Antibody recognition of the ribosomal processing protease Prp

Prp, here from Eubacteriales, is a cysteine protease that trims the precursor of a ribosomal protein. The site approached by this antibody Fv spans a helix, several strands and the adjoining loops. Every effect on binding described here is computed from predicted structures of the interface, and neither structures nor outcomes are measured.

Target sequence: MIRVTIMQDSLGEPVGFVTEGHAEYAEAGRDIICAAVSVLVLNAVNSVEQFTEDGFQAEQEQESGKIRFHFTEEPSVSGRLLIRSMILGLEQIQEEYGTDYLRLQFEEV

Starting antibody: VH: EVKLEESGGGLVQPGGSMKLSCVASGFKISKYDMNWVRQSPEKGLDWVAEIGTGFDPGVTHYAESVKGRFTISRDDSKNSVYLQMNNLRPEDTGIYYCTPRENYLKYWGQGTLVTVSA VL: DVVMTQTPLSLPVSLGDQASISCRSSQSLSPLTINTHVHWFLQKPGQSPKLLIYKVSKRASGVPERFSGSGSGTDFTLKISRVEAEDLGVYFCSQALFTHPTFGGGTKLEIK

This is the structural model for those sequences.
Amino acid sequence: MIRVTIMQDSLGEPVGFVTEGHAEYAEAGRDIICAAVSVLVLNAVNSVEQFTEDGFQAEQEQESGKIRFHFTEEPSVSGRLLIRSMILGLEQIQEEYGTDYLRLQFEEV
Amino acid sequence: EVKLEESGGGLVQPGGSMKLSCVASGFKISKYDMNWVRQSPEKGLDWVAEIGTGFDPGVTHYAESVKGRFTISRDDSKNSVYLQMNNLRPEDTGIYYCTPRENYLKYWGQGTLVTVSA
Amino acid sequence: DVVMTQTPLSLPVSLGDQASISCRSSQSLSPLTINTHVHWFLQKPGQSPKLLIYKVSKRASGVPERFSGSGSGTDFTLKISRVEAEDLGVYFCSQALFTHPTFGGGTKLEIK
Repeated sequence: MIRVTIMQDSLGEPVGFVTEGHAEYAEAGRDIICAAVSVLVLNAVNSVEQFTEDGFQAEQEQESGKIRFHFTEEPSVSGRLLIRSMILGLEQIQEEYGTDYLRLQFEEV
Repeated sequence: EVKLEESGGGLVQPGGSMKLSCVASGFKISKYDMNWVRQSPEKGLDWVAEIGTGFDPGVTHYAESVKGRFTISRDDSKNSVYLQMNNLRPEDTGIYYCTPRENYLKYWGQGTLVTVSA
Repeated sequence: DVVMTQTPLSLPVSLGDQASISCRSSQSLSPLTINTHVHWFLQKPGQSPKLLIYKVSKRASGVPERFSGSGSGTDFTLKISRVEAEDLGVYFCSQALFTHPTFGGGTKLEIK
């Protein structure tokens, strides 16, 4: 099961996220979902980096595969849109396959 | 203007202790994981310690060479980071910088020199 | 840890020469991983490191156009089209993608 936690500011705008999870069970459907989540997350981070001047911190832990991302400055309209686009894709995966594979949750910071 | 001001270095005997401080201005450290990086002529730049924020508040990581001897801490209300160094060795000699963790390490202060010598 | 290997360690030049410095990472810094990019710093004598190039090829504010960066995967290059006296010092590459920052061993750019 993959868990994605979205950090939100007091206005409900996304300012960061953490992905956690592992594919300890080799099921074909689980492999596809892990790949889809990975592409959405990495594309969002790479797009913020390539297409905006927003300040951010991001890292991936080598052993766990945990990915962390947050803006270090007030995000631009484009930066927020890119993260919301990622969230839309993750919501669709969770809706299609259920929370046994992907659990998306939100926390205010 | 972003500034990082390291202090607390000096001459110390092997086995001694020292506490470094870093005060930031022009930005809030509460938004960043904070690092200590040191520089010596023999080893160049090497990472020493990191202290987390956000989802990992107060979580620390250390280079293997300093585990058990160094303790990183932060005080976000004072916009400051600290490095307590115990049982110092000659190989700990170097210039110590504090840096915010970002994707490209854009902020550096002047550093503070630590010399460990008999 | 990601090991960053710089070559050469010392680069003697005449003023006006082109200079080229190589940095190789022990792991691919490809687009399938976050924080993929190599960054370059210049440390002039008696000074702290200053950001020169970030995200492989973007010049930091105030950095002259004679500095350029390129590369992908594991192989990255910093070029100086015409070396000036103010460019002398030690150049470092770094990555801050995986776990914690790691640095190349440095390249000293000096006059022949």

Numbering is sequential along each chain. Antibody residues carry the label HC (heavy chain) or LC (light chain), and unlabelled residues belong to Prp. The target's helix presents Leu42, Asn46 and Glu49. Its strands offer a polar group of Gln57, Glu59 and Arg68, and a nonpolar patch of Met7, Phe17 and Val18.

The first step combines HC D56E, LC P31I and LC T36S, and scores about level with the starting design. HC Glu56 keeps the aspartate's salt bridges to Lys66 and Arg68 and rests against Arg68, but it also comes near the negative Glu61, so gain and cost may cancel. LC Ile31 only grazes Leu42, and LC position 36 has no lasting contact either way. The starting design remains the current lead.

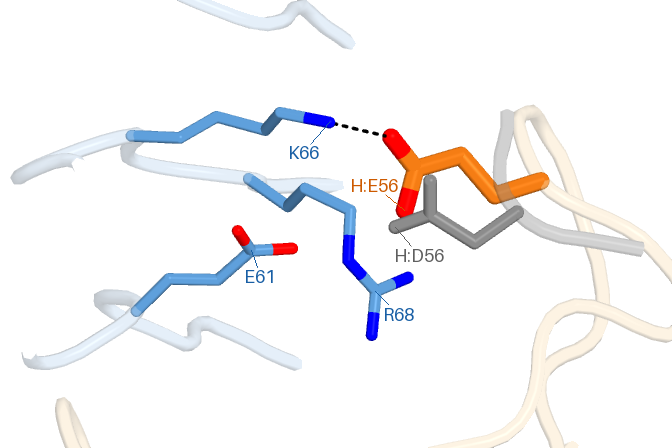
HC D56E beside Glu61, Lys66 and Arg68, with the old side chain in gray, the new one in orange and target residues in blue. Dashes in these pictures mark polar contacts in a single prediction; the text goes by what most predictions agree on, which may be fewer bonds.

Pairing HC D33E with LC T33I is expected to hurt. In the current lead, HC Asp33 hydrogen-bonds to Gln57 and forms a salt bridge with Arg68, while LC Thr33 brushes Leu42, Asn46 and Gln60. The variant cannot be placed reliably on Prp. A longer acid may fit the polar group poorly, but the two changes cannot be judged separately.

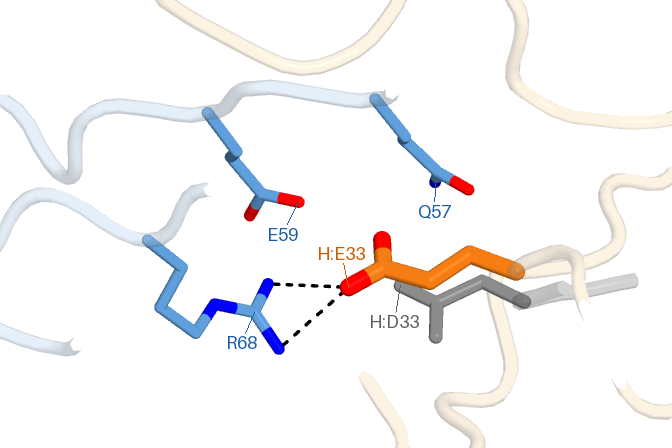
HC D33E with Gln57, Glu59 and Arg68.

HC F55L, R101Q and N103Y together score below the current lead. They replace the ring covering Thr5, Met7, Phe17 and Val18, the charge paired with Glu59, and the small amide against Phe56. No dependable arrangement of the complex emerges, so lost nonpolar surface, lost charge and added bulk all remain possible causes.

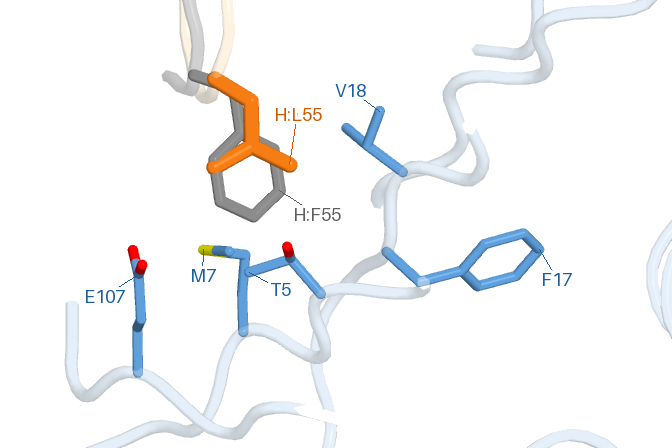
HC F55L with Thr5, Met7, Phe17 and Val18.

The next step, HC Y32D and D56P with LC Y54Q, is expected to hurt. HC Tyr32 originally leans on Thr72, HC Asp56 pairs with Lys66 and Arg68, and LC Tyr54 just reaches Glu53. Proline cannot form those salt bridges, although the variant's placement is too uncertain to show which loss matters.

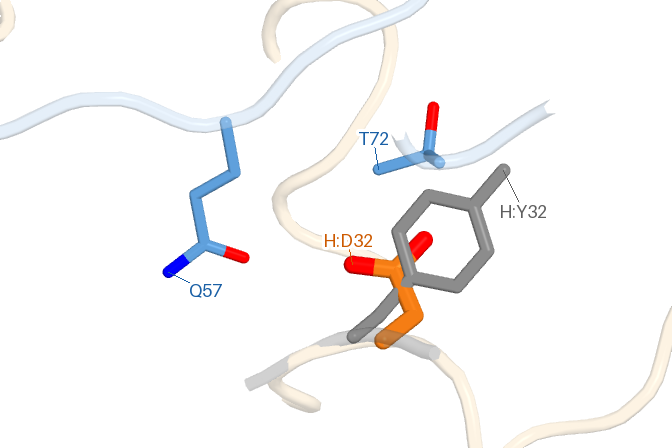
HC Y32D near Gln57 and Thr72, with the variant superimposed on the earlier complex.

On its own, LC I34R scores below the current lead. The isoleucine lightly touches Ala58, Glu59 and Gln60, and with arginine the antibody finds no well-defined position. In this version of the loop, a long charged side chain may be hard to accommodate.

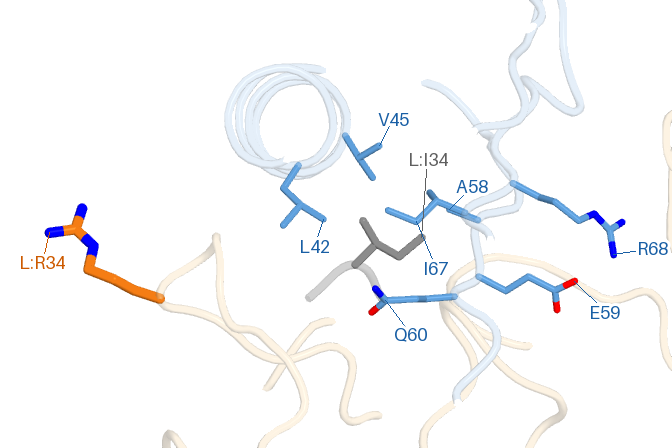
LC I34R superimposed on the earlier complex, near Val45, Ala58, Glu59 and Gln60.

HC K31R with HC Y32H is expected to help. HC Arg31 keeps the lysine's backbone hydrogen bond to His70, settles against Thr72 and Glu73, hydrogen-bonds to the Glu73 backbone and forms a salt bridge with Glu74. HC His32 rests on Thr72 as the tyrosine does. Arginine's broad, positive tip offers several hydrogen-bond donors, which plausibly suits this acidic loop, though neither change is tested alone. Both are carried forward.

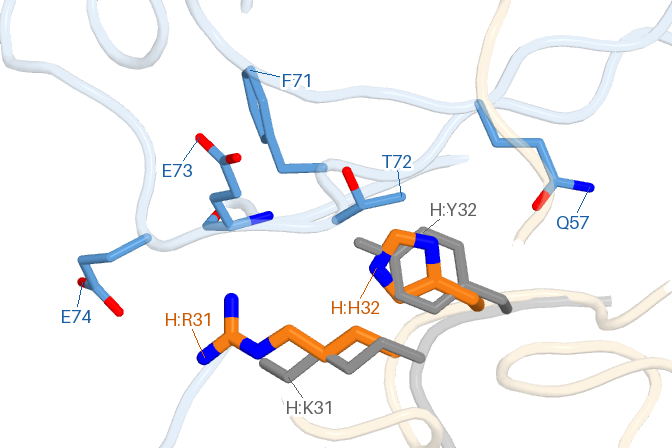
HC K31R and Y32H with Thr72, Glu73 and Glu74.

Little difference is expected from LC P31L, T36A and Y54K. Where the proline skims Asn46, LC Leu31 lies along the helix at Leu42, Val45 and Asn46. LC Ala36 makes no lasting contact, and LC Lys54 loses the tyrosine's faint touch on Glu53. The added helix contact brings no net advantage, and the changes are left behind.

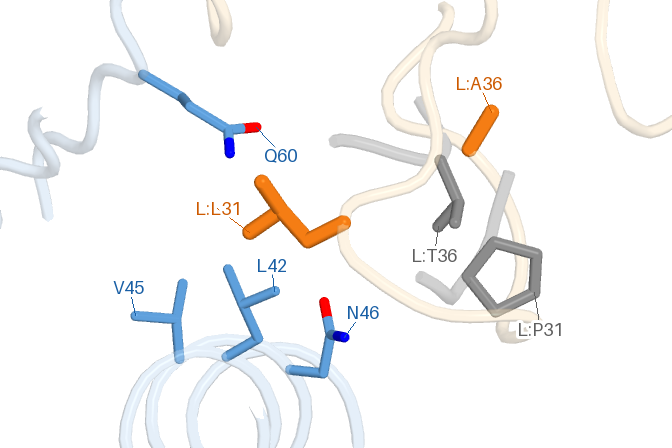
LC P31L and T36A near Leu42, Val45 and Asn46, with the earlier antibody superimposed on the new complex.

LC H37Q alone scores about the same as the current lead. Glutamine gives up the histidine's hydrogen bond and packing with Glu49, while LC Asn35 gains a backbone hydrogen bond to Asn46. One polar link to the helix may substitute for another. The histidine stays.

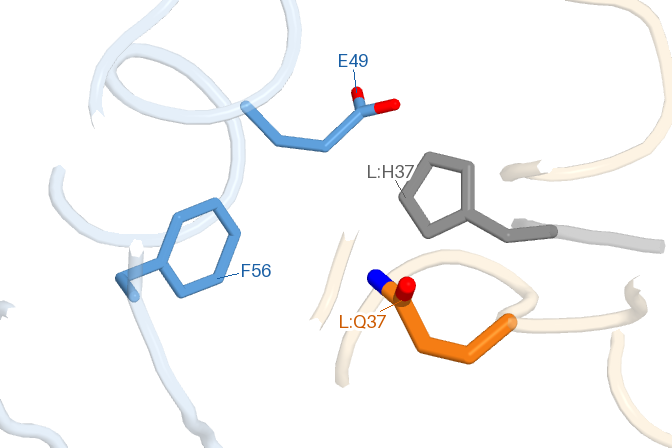
LC H37Q with Glu49 and Phe56.

HC T53P, D56F and E102D together score above the current lead. HC Phe56 trades the salt bridge with Arg68 for broad contact with Met7, Phe17, Val18, Arg68 and His70. Its neighbor HC Phe55 leaves Met7 and Phe17 and reaches Val109. HC Pro53 firms up a marginal contact with His70, while HC Asp102 loses a hydrogen bond to Thr72 but escapes the like charge of Glu73. Arg68 gains another partner in HC Glu50. Covering the nonpolar patch while keeping Arg68 paired is a likely explanation, but the credit belongs to the set, and all three enter the current lead.

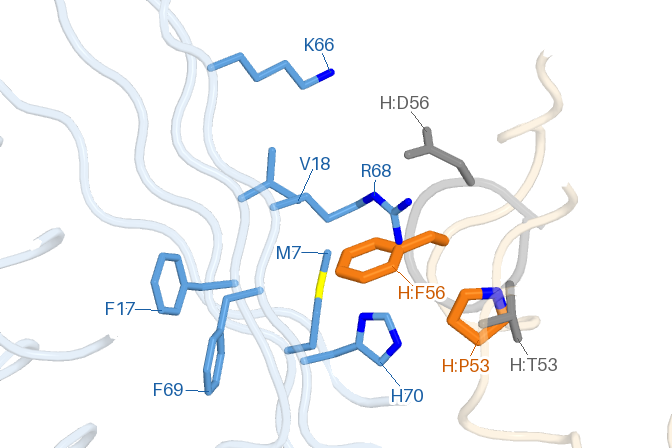
HC D56F and T53P with Met7, Phe17, Val18, Arg68 and His70.

Combining HC F55V with LC I34R is expected to hurt. HC Val55 keeps the ring's contacts with His70 and Val109. LC Ile34, however, by now sits against Val45, Ala58 and Glu59 with a backbone hydrogen bond to Gln60, and the arginine holds no lasting contact in their place. That uncompensated loss seems the likelier cause.

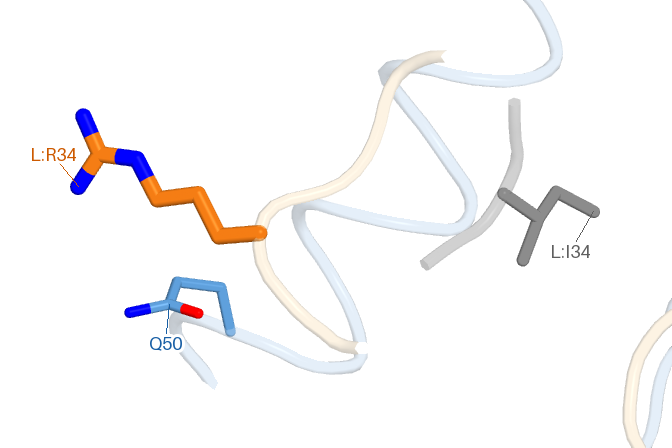
LC I34R near Gln50, with the earlier antibody superimposed on the new complex.

When HC F55V is paired with HC K28T, the design scores about level with the current lead. The valine meets Val15 as well as His70 and Val109, and HC position 28 stays off the target. A smaller nonpolar residue thus appears sufficient at HC position 55 once HC Phe56 covers the patch, which adds to the suspicion on LC Arg34 in the preceding step. Neither change is kept.

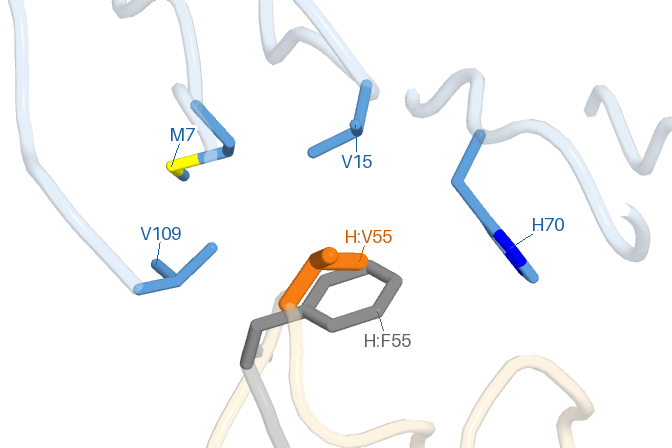
HC F55V with Met7, Val15, His70 and Val109.

HC D102S with LC N35L scores below the current lead. The serine fits more closely against Gln57 than the aspartate does. The leucine lies against Asn46 and Glu49 but lacks the backbone hydrogen bond that LC Asn35 makes to Asn46. Elsewhere, HC Glu50 loses its salt bridge to Arg68, and HC Arg101 approaches that same positive residue. Poorer charge pairing may outweigh new hydrogen bonds to Gln57 and Ala58.

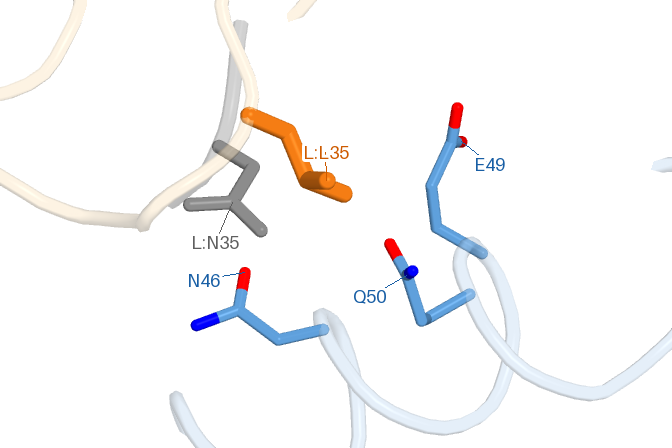
LC N35L with Asn46, Glu49 and Gln50.

A step joining HC D33E to LC L32I is expected to hurt badly. HC Glu33 contacts Gln57 and stays near the negative Glu59, but no longer pairs with Arg68. That arginine also loses its salt bridge with HC Glu50 and its contact with HC Phe56. LC Ile32 gives up only a faint touch on Leu42, so disruption around Arg68 is the more persuasive explanation.

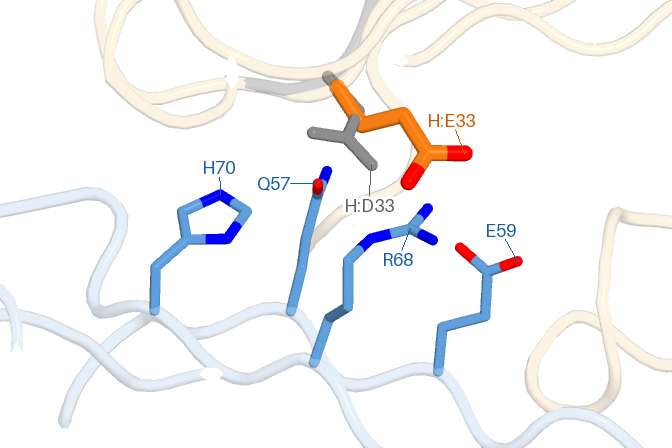
HC D33E with Gln57, Glu59, Arg68 and His70.

LC P31Q with LC I34R scores above the current lead. LC Arg34 abandons the isoleucine's contacts with Val45 and Ala58 through Gln60, and makes a backbone hydrogen bond to Asn46. LC Gln31 brushes Leu42, where the proline has no lasting contact. Meanwhile HC Asp33 gains a hydrogen bond to Gln57, HC Phe55 reaches Val15 and HC Phe56 reaches Gly16. Since the same arginine scores poorly in both designs retaining LC Pro31, removing the rigid proline may let the loop rearrange around it. The pair is carried forward.

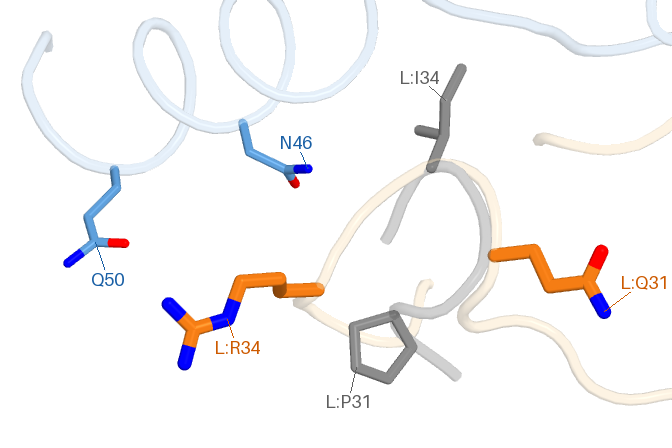
LC I34R and P31Q with Asn46 and Gln50, the earlier antibody being superimposed on the new complex.

Together, HC Y104S, LC L32I and LC H37Q are expected to hurt. LC Leu32 now lies against Ala58, Glu59 and Ile67, whereas isoleucine, which branches nearer the backbone, meets Gln60 instead. LC Gln37 loses the hydrogen bond to Glu49. HC position 104 has no lasting contact in either form, but neighboring HC Asn103 loses its hydrogen bond to the backbone of the target's Phe56. Any of these losses could contribute.

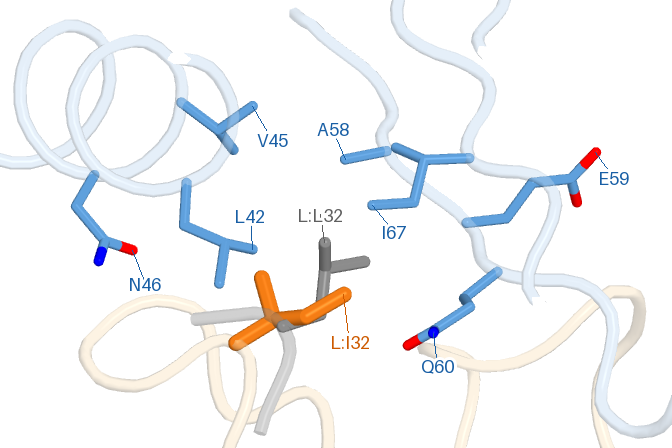
LC L32I with Leu42, Ala58, Glu59, Gln60 and Ile67.

The single change HC I29F scores above the current lead. Neither side chain holds a contact with Prp, so direct contacts do not explain the result. The ring may reposition the heavy-chain loops: HC Val59 now meets Arg68, HC Asp102 meets Thr72 and HC Asn103 gains a backbone hydrogen bond to Gln57, although HC Asp33 loses its own bond to Gln57. The change is kept.

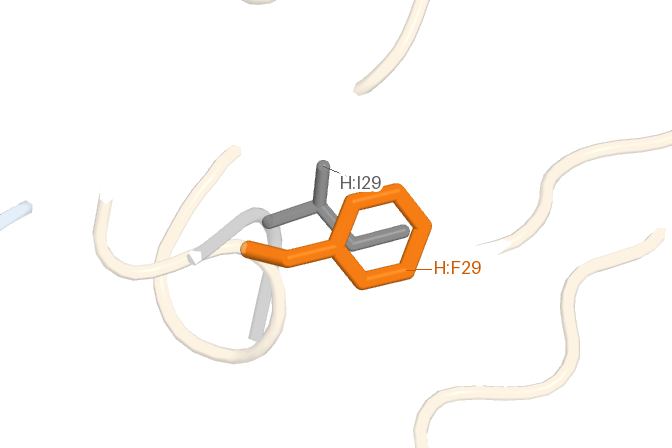
HC I29F, with no target residue close enough to be drawn.

HC H32L with LC L32F is expected to hurt. HC Leu32 keeps the histidine's contact with Thr72, but HC Asp102 loses its hold there and HC Phe56 parts from Phe69. LC Leu32 rests on Leu42 in the current lead, while the bulkier phenylalanine only skims Leu42 and Asn46. A poorer fit at either position could be responsible.

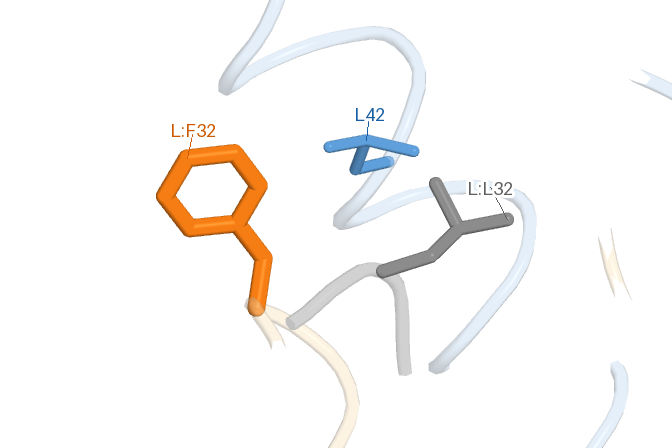
LC L32F near Leu42, with the earlier antibody superimposed on the new complex.

With HC D33E and LC H37Q, the design scores below the current lead. HC Glu33 hydrogen-bonds to Gln57 but again forfeits the Arg68 salt bridge while staying near Glu59. Glu49 loses its hydrogen bonds from both LC His37 and LC Asn35. Because LC H37Q alone is neutral in an earlier design, the longer acid is the stronger suspect, though the losses at Glu49 may matter here too.

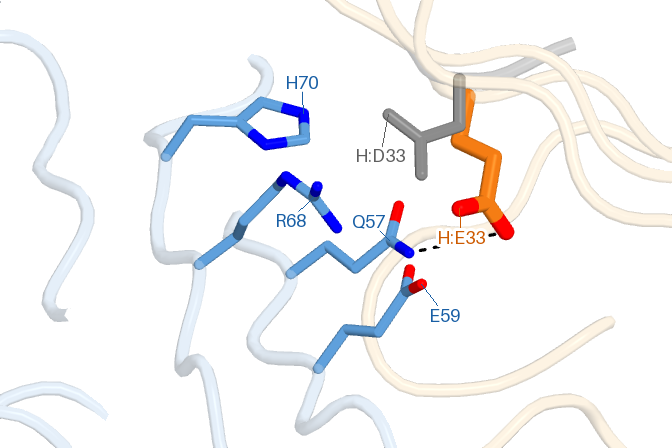
HC D33E among Gln57, Glu59, Arg68 and His70.

The best design overall carries HC I29F, K31R, Y32H, T53P, D56F and E102D, with LC P31Q and I34R. It scores far above the starting antibody, and its interface is predicted with confidence.

Final antibody: VH: EVKLEESGGGLVQPGGSMKLSCVASGFKFSRHDMNWVRQSPEKGLDWVAEIGPGFFPGVTHYAESVKGRFTISRDDSKNSVYLQMNNLRPEDTGIYYCTPRDNYLKYWGQGTLVTVSA VL: DVVMTQTPLSLPVSLGDQASISCRSSQSLSQLTRNTHVHWFLQKPGQSPKLLIYKVSKRASGVPERFSGSGSGTDFTLKISRVEAEDLGVYFCSQALFTHPTFGGGTKLEIK

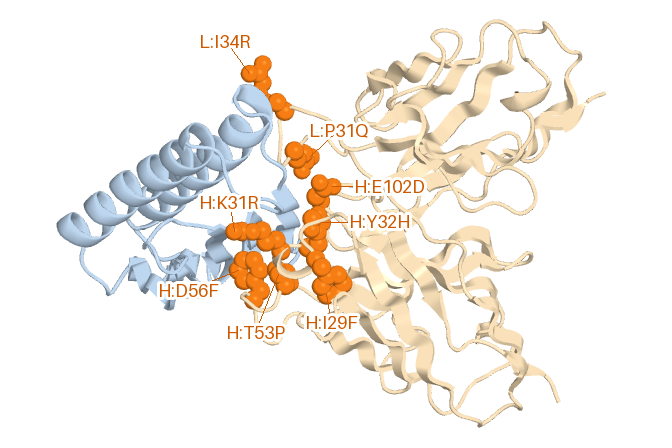
The whole final complex, with Prp in pale blue, the antibody in pale orange and side chains that differ from the start as orange spheres.

On the strands of Prp, the predictions favor nonpolar cover beside well-placed charges. An aromatic ring at HC position 56 spans Met7, Phe17 and Val18, supported at His70 by HC Pro53 and by phenylalanine or valine at HC position 55. HC Asp33 and HC Glu50 pair with Arg68, HC Arg101 pairs with Glu59, and HC Asn103 hydrogen-bonds along the target's Phe56 and Gln57. At the loop from Thr72 to Glu74, the favored pair is HC Arg31 with HC His32, while HC Phe29 appears to help indirectly.

Along the helix, the predictions favor LC Leu32 against Leu42 and polar partners for Glu49, supplied by LC Asn35, LC His37 and LC Lys55. LC Arg34, which hydrogen-bonds to Asn46, is favored only alongside LC Gln31. They disfavor that arginine while LC Pro31 remains, along with every tested combination that replaces LC Leu32, lengthens HC Asp33 to glutamate, or takes an acidic partner from Arg68 without supplying another.